Client: The target is HEPN domain-containing protein, and these are the starting sequences.
Target: MDNSLLDYCNEMASITSSYPDLQNRNIVGRAYYHAFHHAKFHLDSRLDWIQTTTKGGVHMQLYSKLKGYDKEVSSITKLNAEKLYSKLNALKKLRTRADYKLESVITKEIANFSIEESKRISELFIEI
Starting binder, the first template: SVEDMSLEELAEVVKEKSKKYPDEAVRIVVEYAKVHGGSYEIIAQLIPYLSNKSLAKVLRLAFN

This is the structural model for those sequences.
Amino acid sequence: MDNSLLDYCNEMASITSSYPDLQNRNIVGRAYYHAFHHAKFHLDSRLDWIQTTTKGGVHMQLYSKLKGYDKEVSSITKLNAEKLYSKLNALKKLRTRADYKLESVITKEIANFSIEESKRISELFIEI
Amino acid sequence: SVEDMSLEELAEVVKEKSKKYPDEAVRIVVEYAKVHGGSYEIIAQLIPYLSNKSLAKVLRLAFN
């Protein structure tokens, strides 16, 4: 699995920037994409859920499946699916703030949260 | 008391207080995290209800 986006996030988080809000927004966005890419790969290819009846783009299909998970059609537990949904949804919401809410500052603490949750999502899919 | 709260109950309290009483919402989340063992799972559930300012305070006070 490609980890370059997460590696980039960790590298940027260690550097003092003249534009800390912009740097943190970039980190949040890339941490989300890392987590989303890993989740899509594992759910589509390893865990027996490839399809949903939900209409919409790839993001909505993934989240609908995690939110509405039924044990009978997947090898992962309902508890793990709910945990993955919560983490991915949290990162998605932070990415939306980073992209569109210019009046709100994205702090280093928020960027670090996004990095850690993104890492845990990719680790969780490895261990399922 | 926070010892007896579920995470769902905490989320409802935070949802109710976050706009009018943001510092109280922060205090309750930090207290909850300290009592129940601070984990980012708690924070993930609460992000929809916390401003970036409140979220940053929670992360600093509960995980620092």
Every structure and every verdict on binding here comes from computation; nothing has been measured at the bench.
In which direction does the variant with E41->K and I47->K push binding?

Consultant: Downward, by a large predicted margin. Both positions are on the binder's helix 3. In the template, E41 forms a salt bridge with the target's K87, though it also sits near the like-charged E117. I47 rests on the target's A90, L94 and F113, and its backbone hydrogen-bonds to R97. The variant has no reliable predicted placement, so its new contacts can't be read. A likely reason is that both lysines bring positive charge, one towards K87 and one into an apolar patch. The two effects can't be separated, and the template stays.

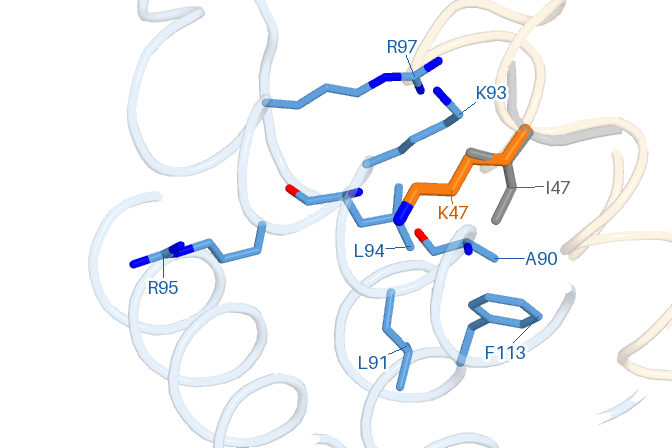
I47->K, in orange over the gray original side chain, laid onto the earlier design's pose beside target residues A90, L94, R97 and F113 in blue. Throughout, dashed lines are the polar contacts of just the one model drawn; the description keeps to bonds found in a majority of the models.

Client: Does the variant with S51->R and L55->I leave binding intact?

Consultant: No, it is predicted to impair binding severely. S51, in the loop before helix 4, makes only slight contact with the target's R97. L55, on helix 4, lies against the target's I110. No trustworthy pose emerges for the variant. Arginine may be unwelcome beside R97, since the charges match, whereas L55->I keeps an apolar side chain. Still, the mutations came together, so neither can be blamed alone. The template is unchanged.

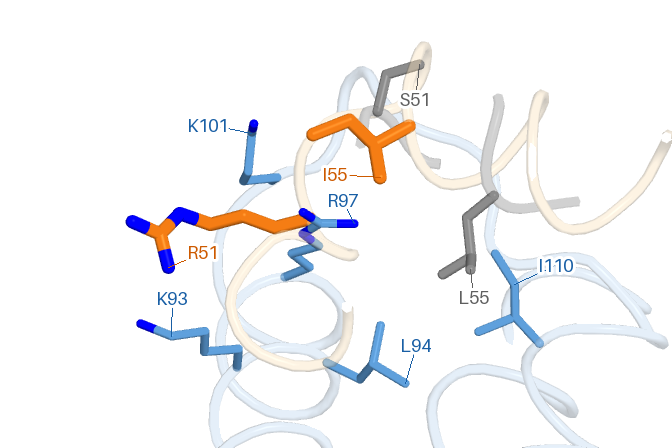
L55->I and S51->R laid onto the earlier design's pose, with target residues K93, L94, R97, K101 and I110.

Client: Can Q45->R with L59->F be regarded as beneficial for engagement of the target?

Consultant: Yes, it is predicted to be strongly beneficial, and this variant becomes the template. On helix 3, residue 45 only grazes the target's S86, before and after. On helix 4, F59 keeps the contacts L59 had with the target's E109, I110 and F113. Elsewhere, I47 gains contact with K93, while P48 loses K93 and A56 loses T107. An aromatic ring suits an apolar surface, but these small changes don't explain so large a gain, nor show which mutation matters.

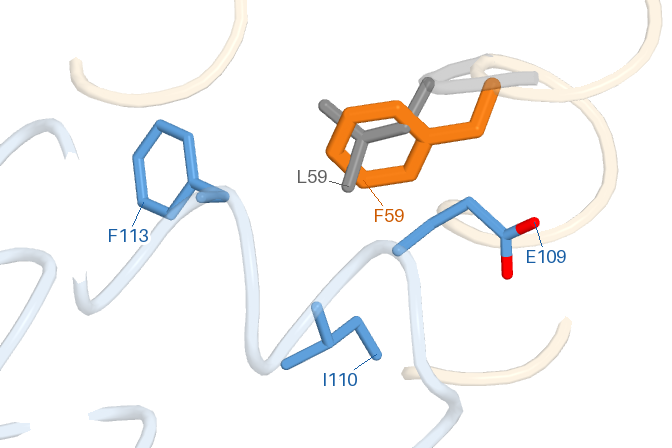
L59->F beside target residues E109, I110 and F113.

Client: True or false: on this new template, the variant with P48->K and L50->V binds the target less tightly than the template does.

Consultant: True; it is predicted to bind far less tightly. P48, on helix 3, lightly touches the target's N89, K93 and R97. L50, in the loop, offers a backbone hydrogen bond to R97. The variant's pose is too uncertain to show what replaces them. Lysine adds positive charge near K93 and R97, which probably hurts, but the share due to L50->V is unknown. The template stands.

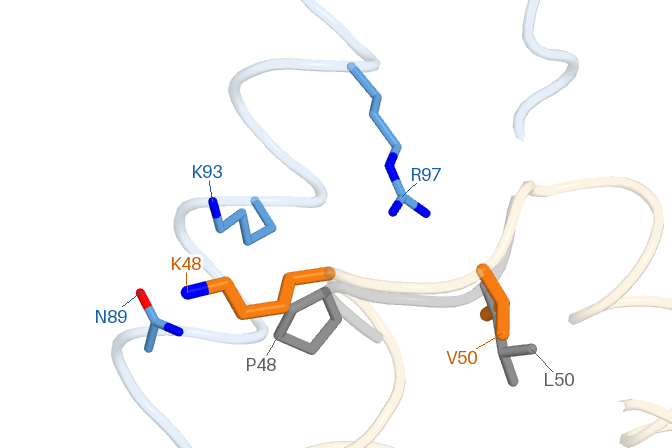
P48->K and L50->V laid onto the earlier design's pose, with target residues N89, K93 and R97.

Client: Do E41->I, R45->Q, L50->Y and F59->V, made together, make the binder–target association less stable?

Consultant: Yes, the association is predicted to become much less stable. The template has E41's salt bridge with the target's K87, R45's slight touch on S86, L50's backbone hydrogen bond to R97, and F59's contacts with E109, I110 and F113. None can be traced in the variant, which lacks a dependable pose. Isoleucine has no charge to pair with K87, a plausible part of the loss. With four mutations at once, nothing finer can be said, and the template remains.

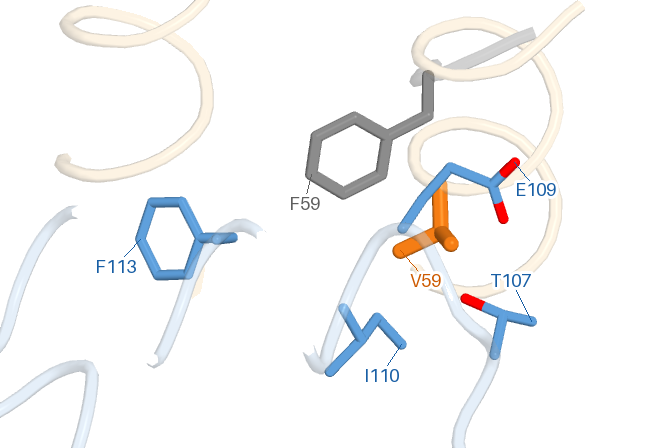
F59->V laid onto the earlier design's pose, with target residues T107, E109, I110 and F113.

Client: Is the effect of N52->Y alone on affinity positive, negative, or null?

Consultant: Negative, and strongly so in the prediction. On helix 4, N52 hydrogen-bonds to the target's R97 and to the backbone of V105, and touches S104 and I110. Y52 instead hydrogen-bonds to the backbone of L94 and spreads over L94, R97, S104, I106 and I110. Y40 also loses contact with E117, and L55 with I110. Tyrosine gains surface contact, but that apparently doesn't repay the loss of asparagine's two hydrogen bonds. The template is kept.

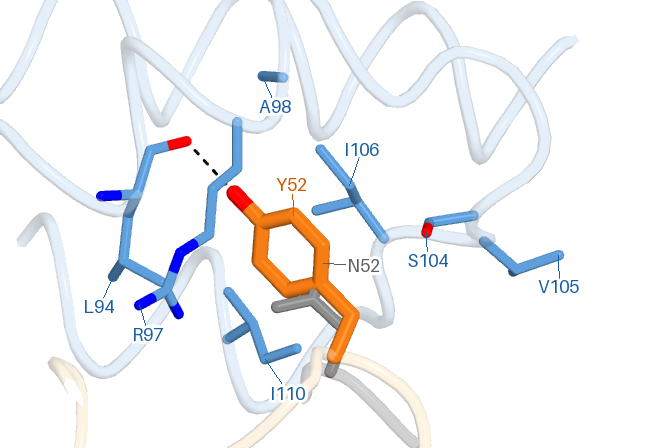
N52->Y beside target residues L94, R97, A98, S104, V105, I106 and I110.

Client: In which direction does the combination of R45->M, I47->E, N52->F and L55->Y push binding?

Consultant: Downward, again by a large predicted margin. R45 matters little by contact, but I47 lies on the target's A90, K93, L94 and F113, N52 hydrogen-bonds to R97 and the V105 backbone, and L55 meets I110. The variant's placement can't be trusted, so no replacement contacts are known. Glutamate puts charge where I47 met mostly apolar side chains, and phenylalanine's side chain can't hydrogen-bond as asparagine's does. Either could contribute; the combination doesn't say how much. The template carries on.

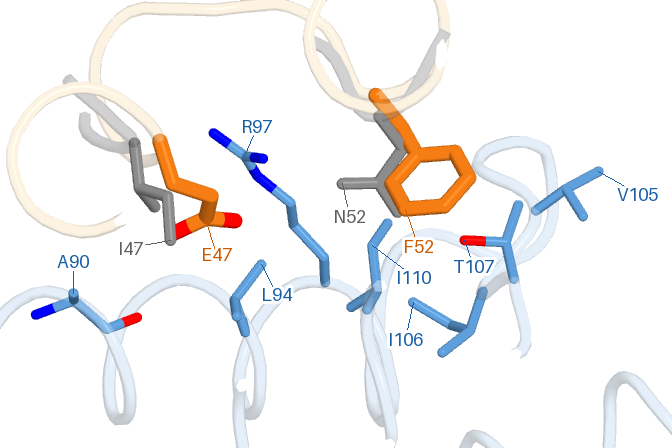
N52->F and I47->E laid onto the earlier design's pose, with target residues A90, L94, R97, V105, I106 and I110.

Client: Does the variant with E41->F, R45->Q, S51->T and N52->S leave binding intact?

Consultant: No, it is predicted to impair binding badly. The template's salt bridge from E41 to the target's K87 and N52's hydrogen bonds to R97 and the V105 backbone are both put at risk, while R45 and S51 make only slight contacts. The model settles on no clear pose. Phenylalanine can't replace E41's charge, which may be part of the problem. Serine at 52 is still polar, but its own effect is hidden among the others. The template is retained.

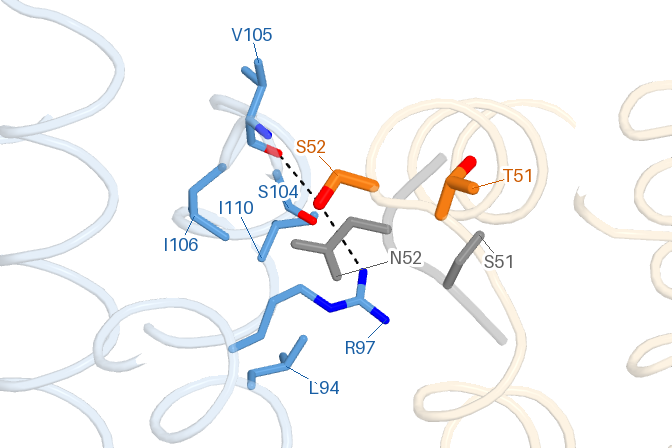
N52->S and S51->T beside target residues L94, R97, S104, V105, I106 and I110.

Client: Can A56->T be regarded as beneficial for engagement of the target?

Consultant: Yes, it is predicted to be beneficial, and the variant becomes the template. A56, on helix 4, has only a faint contact with the target's T107. T56 rests against T107 and hydrogen-bonds to it. Nearby on the binder, R60 gains contact and a salt bridge with the target's E109. Threonine's hydroxyl offers a polar partner that alanine lacks, which probably helps. As the only mutation, it earns the credit for the predicted gain.

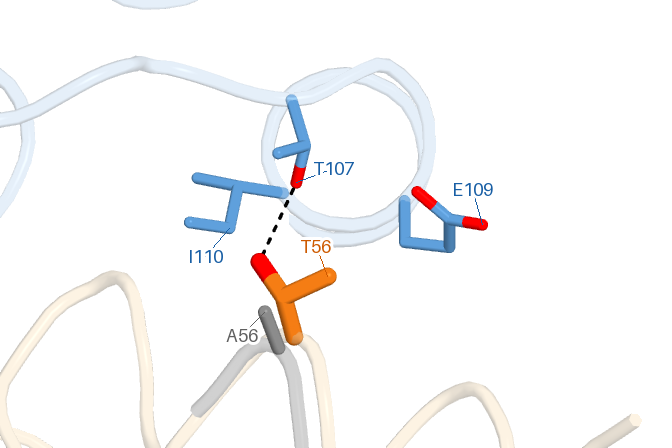
A56->T beside target residues T107, E109 and I110.

Client: True or false: with E3->L, Y40->S, I47->V and F59->L added, the variant binds the target less tightly than the template does.

Consultant: False; it is predicted to bind more tightly, so it becomes the template. Residue 3, in a loop, has no steady target contact either way. On helix 3, Y40 gives up the target's F113, E116 and E117, and S40 hydrogen-bonds to K87 instead. V47 and L59 keep the contacts of I47 and F59. E41 and A44 now also touch K87, and R45's backbone hydrogen-bonds to S86. Valine and leucine are still apolar, which fits the preserved contacts, but the gain can't be assigned to any one mutation.

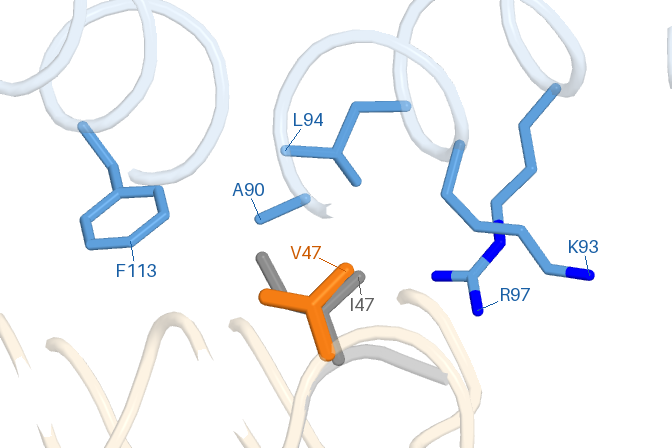
I47->V beside target residues A90, K93, L94, R97 and F113.

Client: Do A44->L, N52->D, L55->A and L59->A make the association less stable?

Consultant: Yes, much less stable, by prediction. In the template, A44 touches the target's K87, N52 hydrogen-bonds to R97 and the V105 backbone, L55 covers L94 and I110, and L59 meets E109, I110 and F113. The variant yields no pose firm enough to compare. Alanine at 55 and 59 offers less apolar surface, a reasonable suspect, though the other two mutations may share the blame. The template holds.

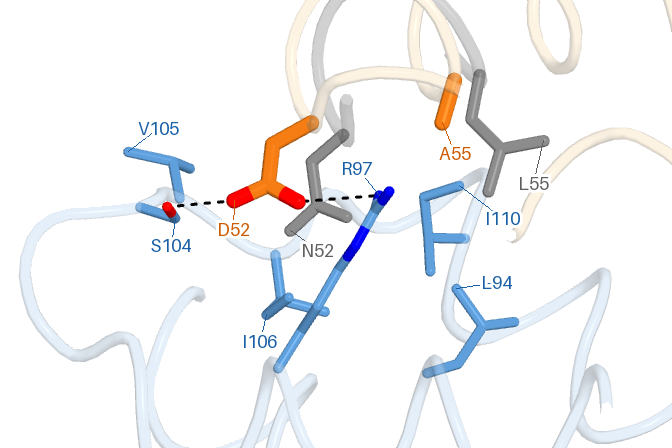
N52->D and L55->A beside target residues L94, R97, S104, V105, I106 and I110.

Client: Is the effect of I43->Q on affinity positive, negative, or null?

Consultant: Negative, according to the prediction, though the variant keeps a readable pose. I43, on helix 3, rests on the target's F113, and Q43 still does. S40 even gains contact with R120. The likeliest reason is polarity: glutamine suits an aromatic neighbor less well than isoleucine. This is a single mutation, so the loss belongs to it. The template is not replaced.

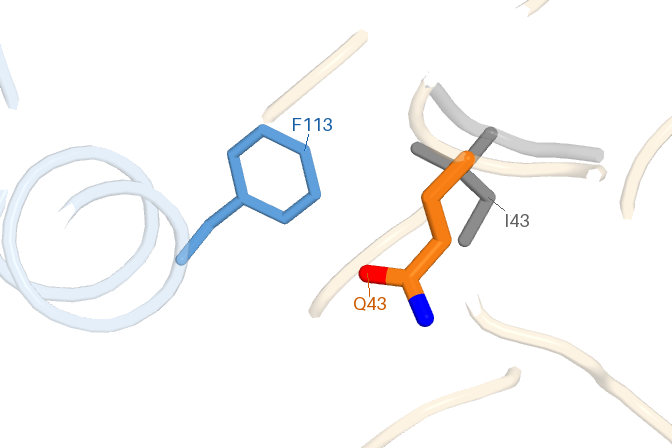
I43->Q beside target residue F113.

Client: In which direction does L59->K push binding?

Consultant: Downward, with a large predicted loss. L59, on helix 4, sits against the target's E109, I110 and F113. With lysine there, the prediction no longer gives a convincing placement. E109 could in principle attract lysine's charge, but that evidently doesn't make up for losing an apolar side chain beside I110 and F113. Position 59 is isolated here, so the inference is firmer than in the combinations. The template stays in place.

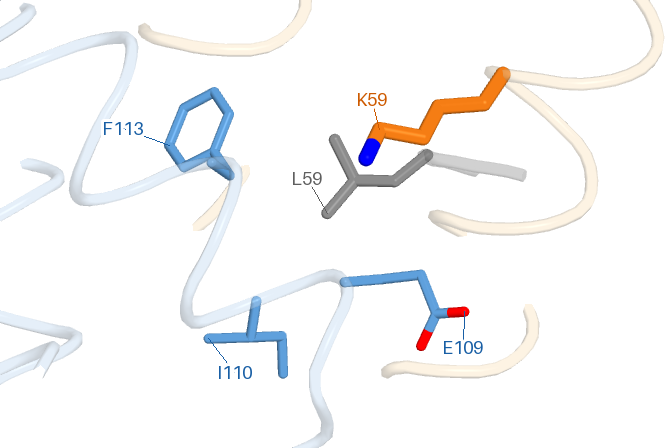
L59->K beside target residues E109, I110 and F113.

Client: Does the variant with E41->D and N52->Y leave binding intact?

Consultant: No, it is predicted to impair binding. D41 keeps a salt bridge with the target's K87 and adds one with K83, but no longer rests on K87. Y52 hydrogen-bonds to the backbones of L94 and A98 and covers more surface, yet N52's bonds to R97 and the V105 backbone are gone. Contacts from S40 to K87, R45 to S86 and V47 to K93 also disappear. N52->Y was harmful alone on an earlier template, so it is the likelier cause, not a proven one. The template survives.

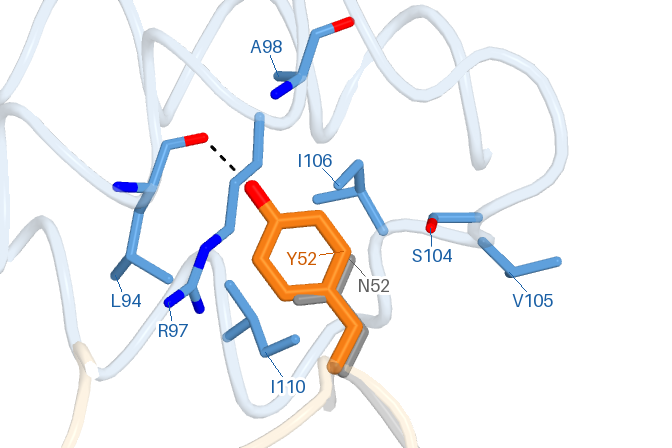
N52->Y beside target residues L94, R97, A98, S104, V105, I106 and I110.

Client: Can N52->I with L59->K be regarded as beneficial for engagement of the target?

Consultant: No, it is predicted to be highly detrimental. The template's N52 hydrogen bonds to the target's R97 and V105 backbone, and L59's contacts with E109, I110 and F113, can't be followed into a variant without a credible pose. L59->K alone already does this much harm on the same template. Isoleucine's side chain can't hydrogen-bond, so it may add to the damage, but its share is unknown. The template is unaltered.

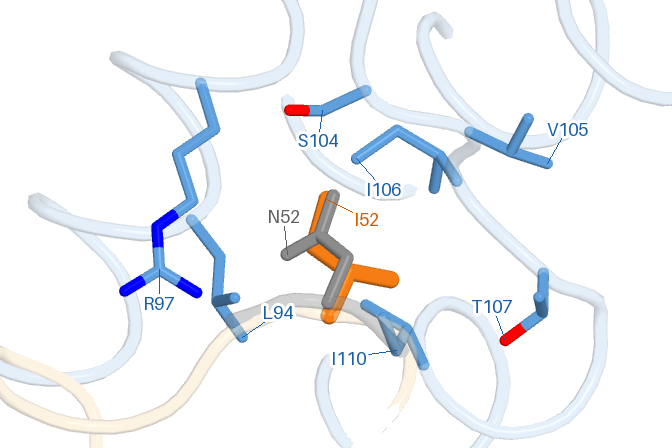
N52->I laid onto the earlier design's pose, with target residues L94, R97, S104, V105, I106, T107 and I110.

Client: True or false: the variant with E41->Q and I43->L binds the target less tightly than the template does.

Consultant: True; it is predicted to bind less tightly. Q41 still touches the target's K83 and K87, but a hydrogen bond to K87 replaces the salt bridge. L43 stays on F113. S40 loses its hydrogen bond to K87, and T56 its contact with E109. Losing the negative charge opposite K87 is a plausible cause, though I43->L isn't tested separately. The template is kept once more.

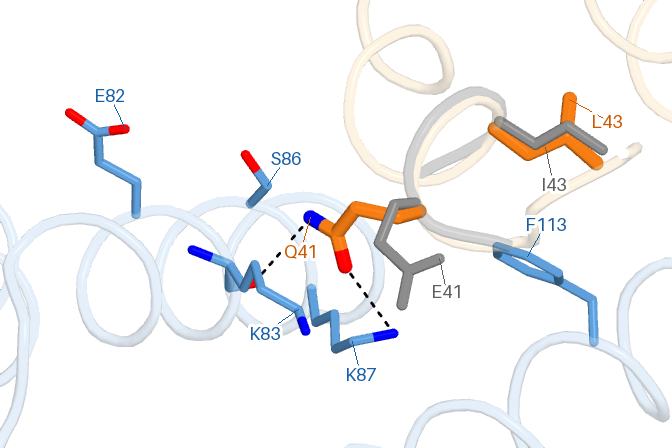
E41->Q and I43->L beside target residues E82, K83, S86, K87 and F113.

Client: Do E8->D, I43->M, A44->L and L55->Y make the association less stable?

Consultant: Yes, much less stable, in the prediction. Residue 8, on helix 1, has no steady target contact. M43 stays on the target's F113, L44 reaches K87, A90, F113 and E117, and Y55 trades L94 for F113 while keeping I110. F63 also gains F113. Against that, S40 and E41 lose contacts with K87, and R45 loses its backbone bond to S86. The bulkier side chains may disturb those contacts, but the list alone doesn't explain so large a drop. The template remains.

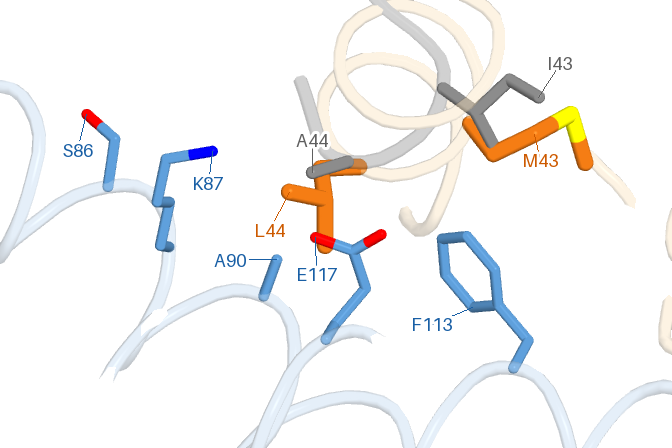
A44->L and I43->M beside target residues S86, K87, A90, F113 and E117.

Client: Which design is the overall best?

Consultant: The one that brought in E3->L, Y40->S, I47->V and F59->L. It also carries Q45->R and A56->T, and position 59 is back to its original leucine. It is predicted to bind far better than the starting design.
Final binder: SVLDMSLEELAEVVKEKSKKYPDEAVRIVVEYAKVHGGSSEIIARLVPYLSNKSLTKVLRLAFN

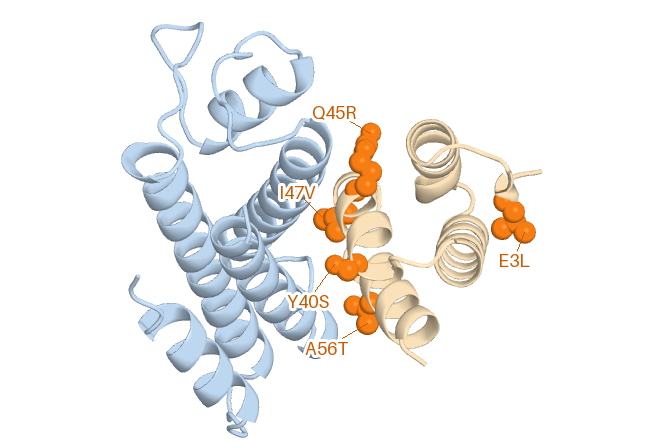
The whole final complex, with the target pale blue, the binder pale orange, and the side chains that differ from the start as orange spheres.

Client: What does this target want from a binder?

Consultant: The predictions favor an apolar core with polar contacts around it. At 59, use leucine or phenylalanine against the target's I110 and F113; lysine fails there by itself. At 47, isoleucine or valine suits A90, L94 and F113, while charged replacements appear only in failed combinations. At 43, keep isoleucine on F113, since glutamine alone weakens binding. Leucine is the best-supported choice at 55.

Keep asparagine at 52 for R97 and the V105 backbone. Tyrosine alone is harmful, and every other replacement sits in a losing combination. Threonine at 56 is favored for T107. Glutamate at 41 suits K83 and K87; its replacements all lose, but always in company. Serine at 40 and arginine at 45 arrived in winning combinations, so their own value is uncertain.

Avoid charge in the apolar core. More cautiously, avoid extra positive charge near K93 and R97, and bulk at 44. More contact isn't enough by itself: tyrosine at 52 gains surface and still loses.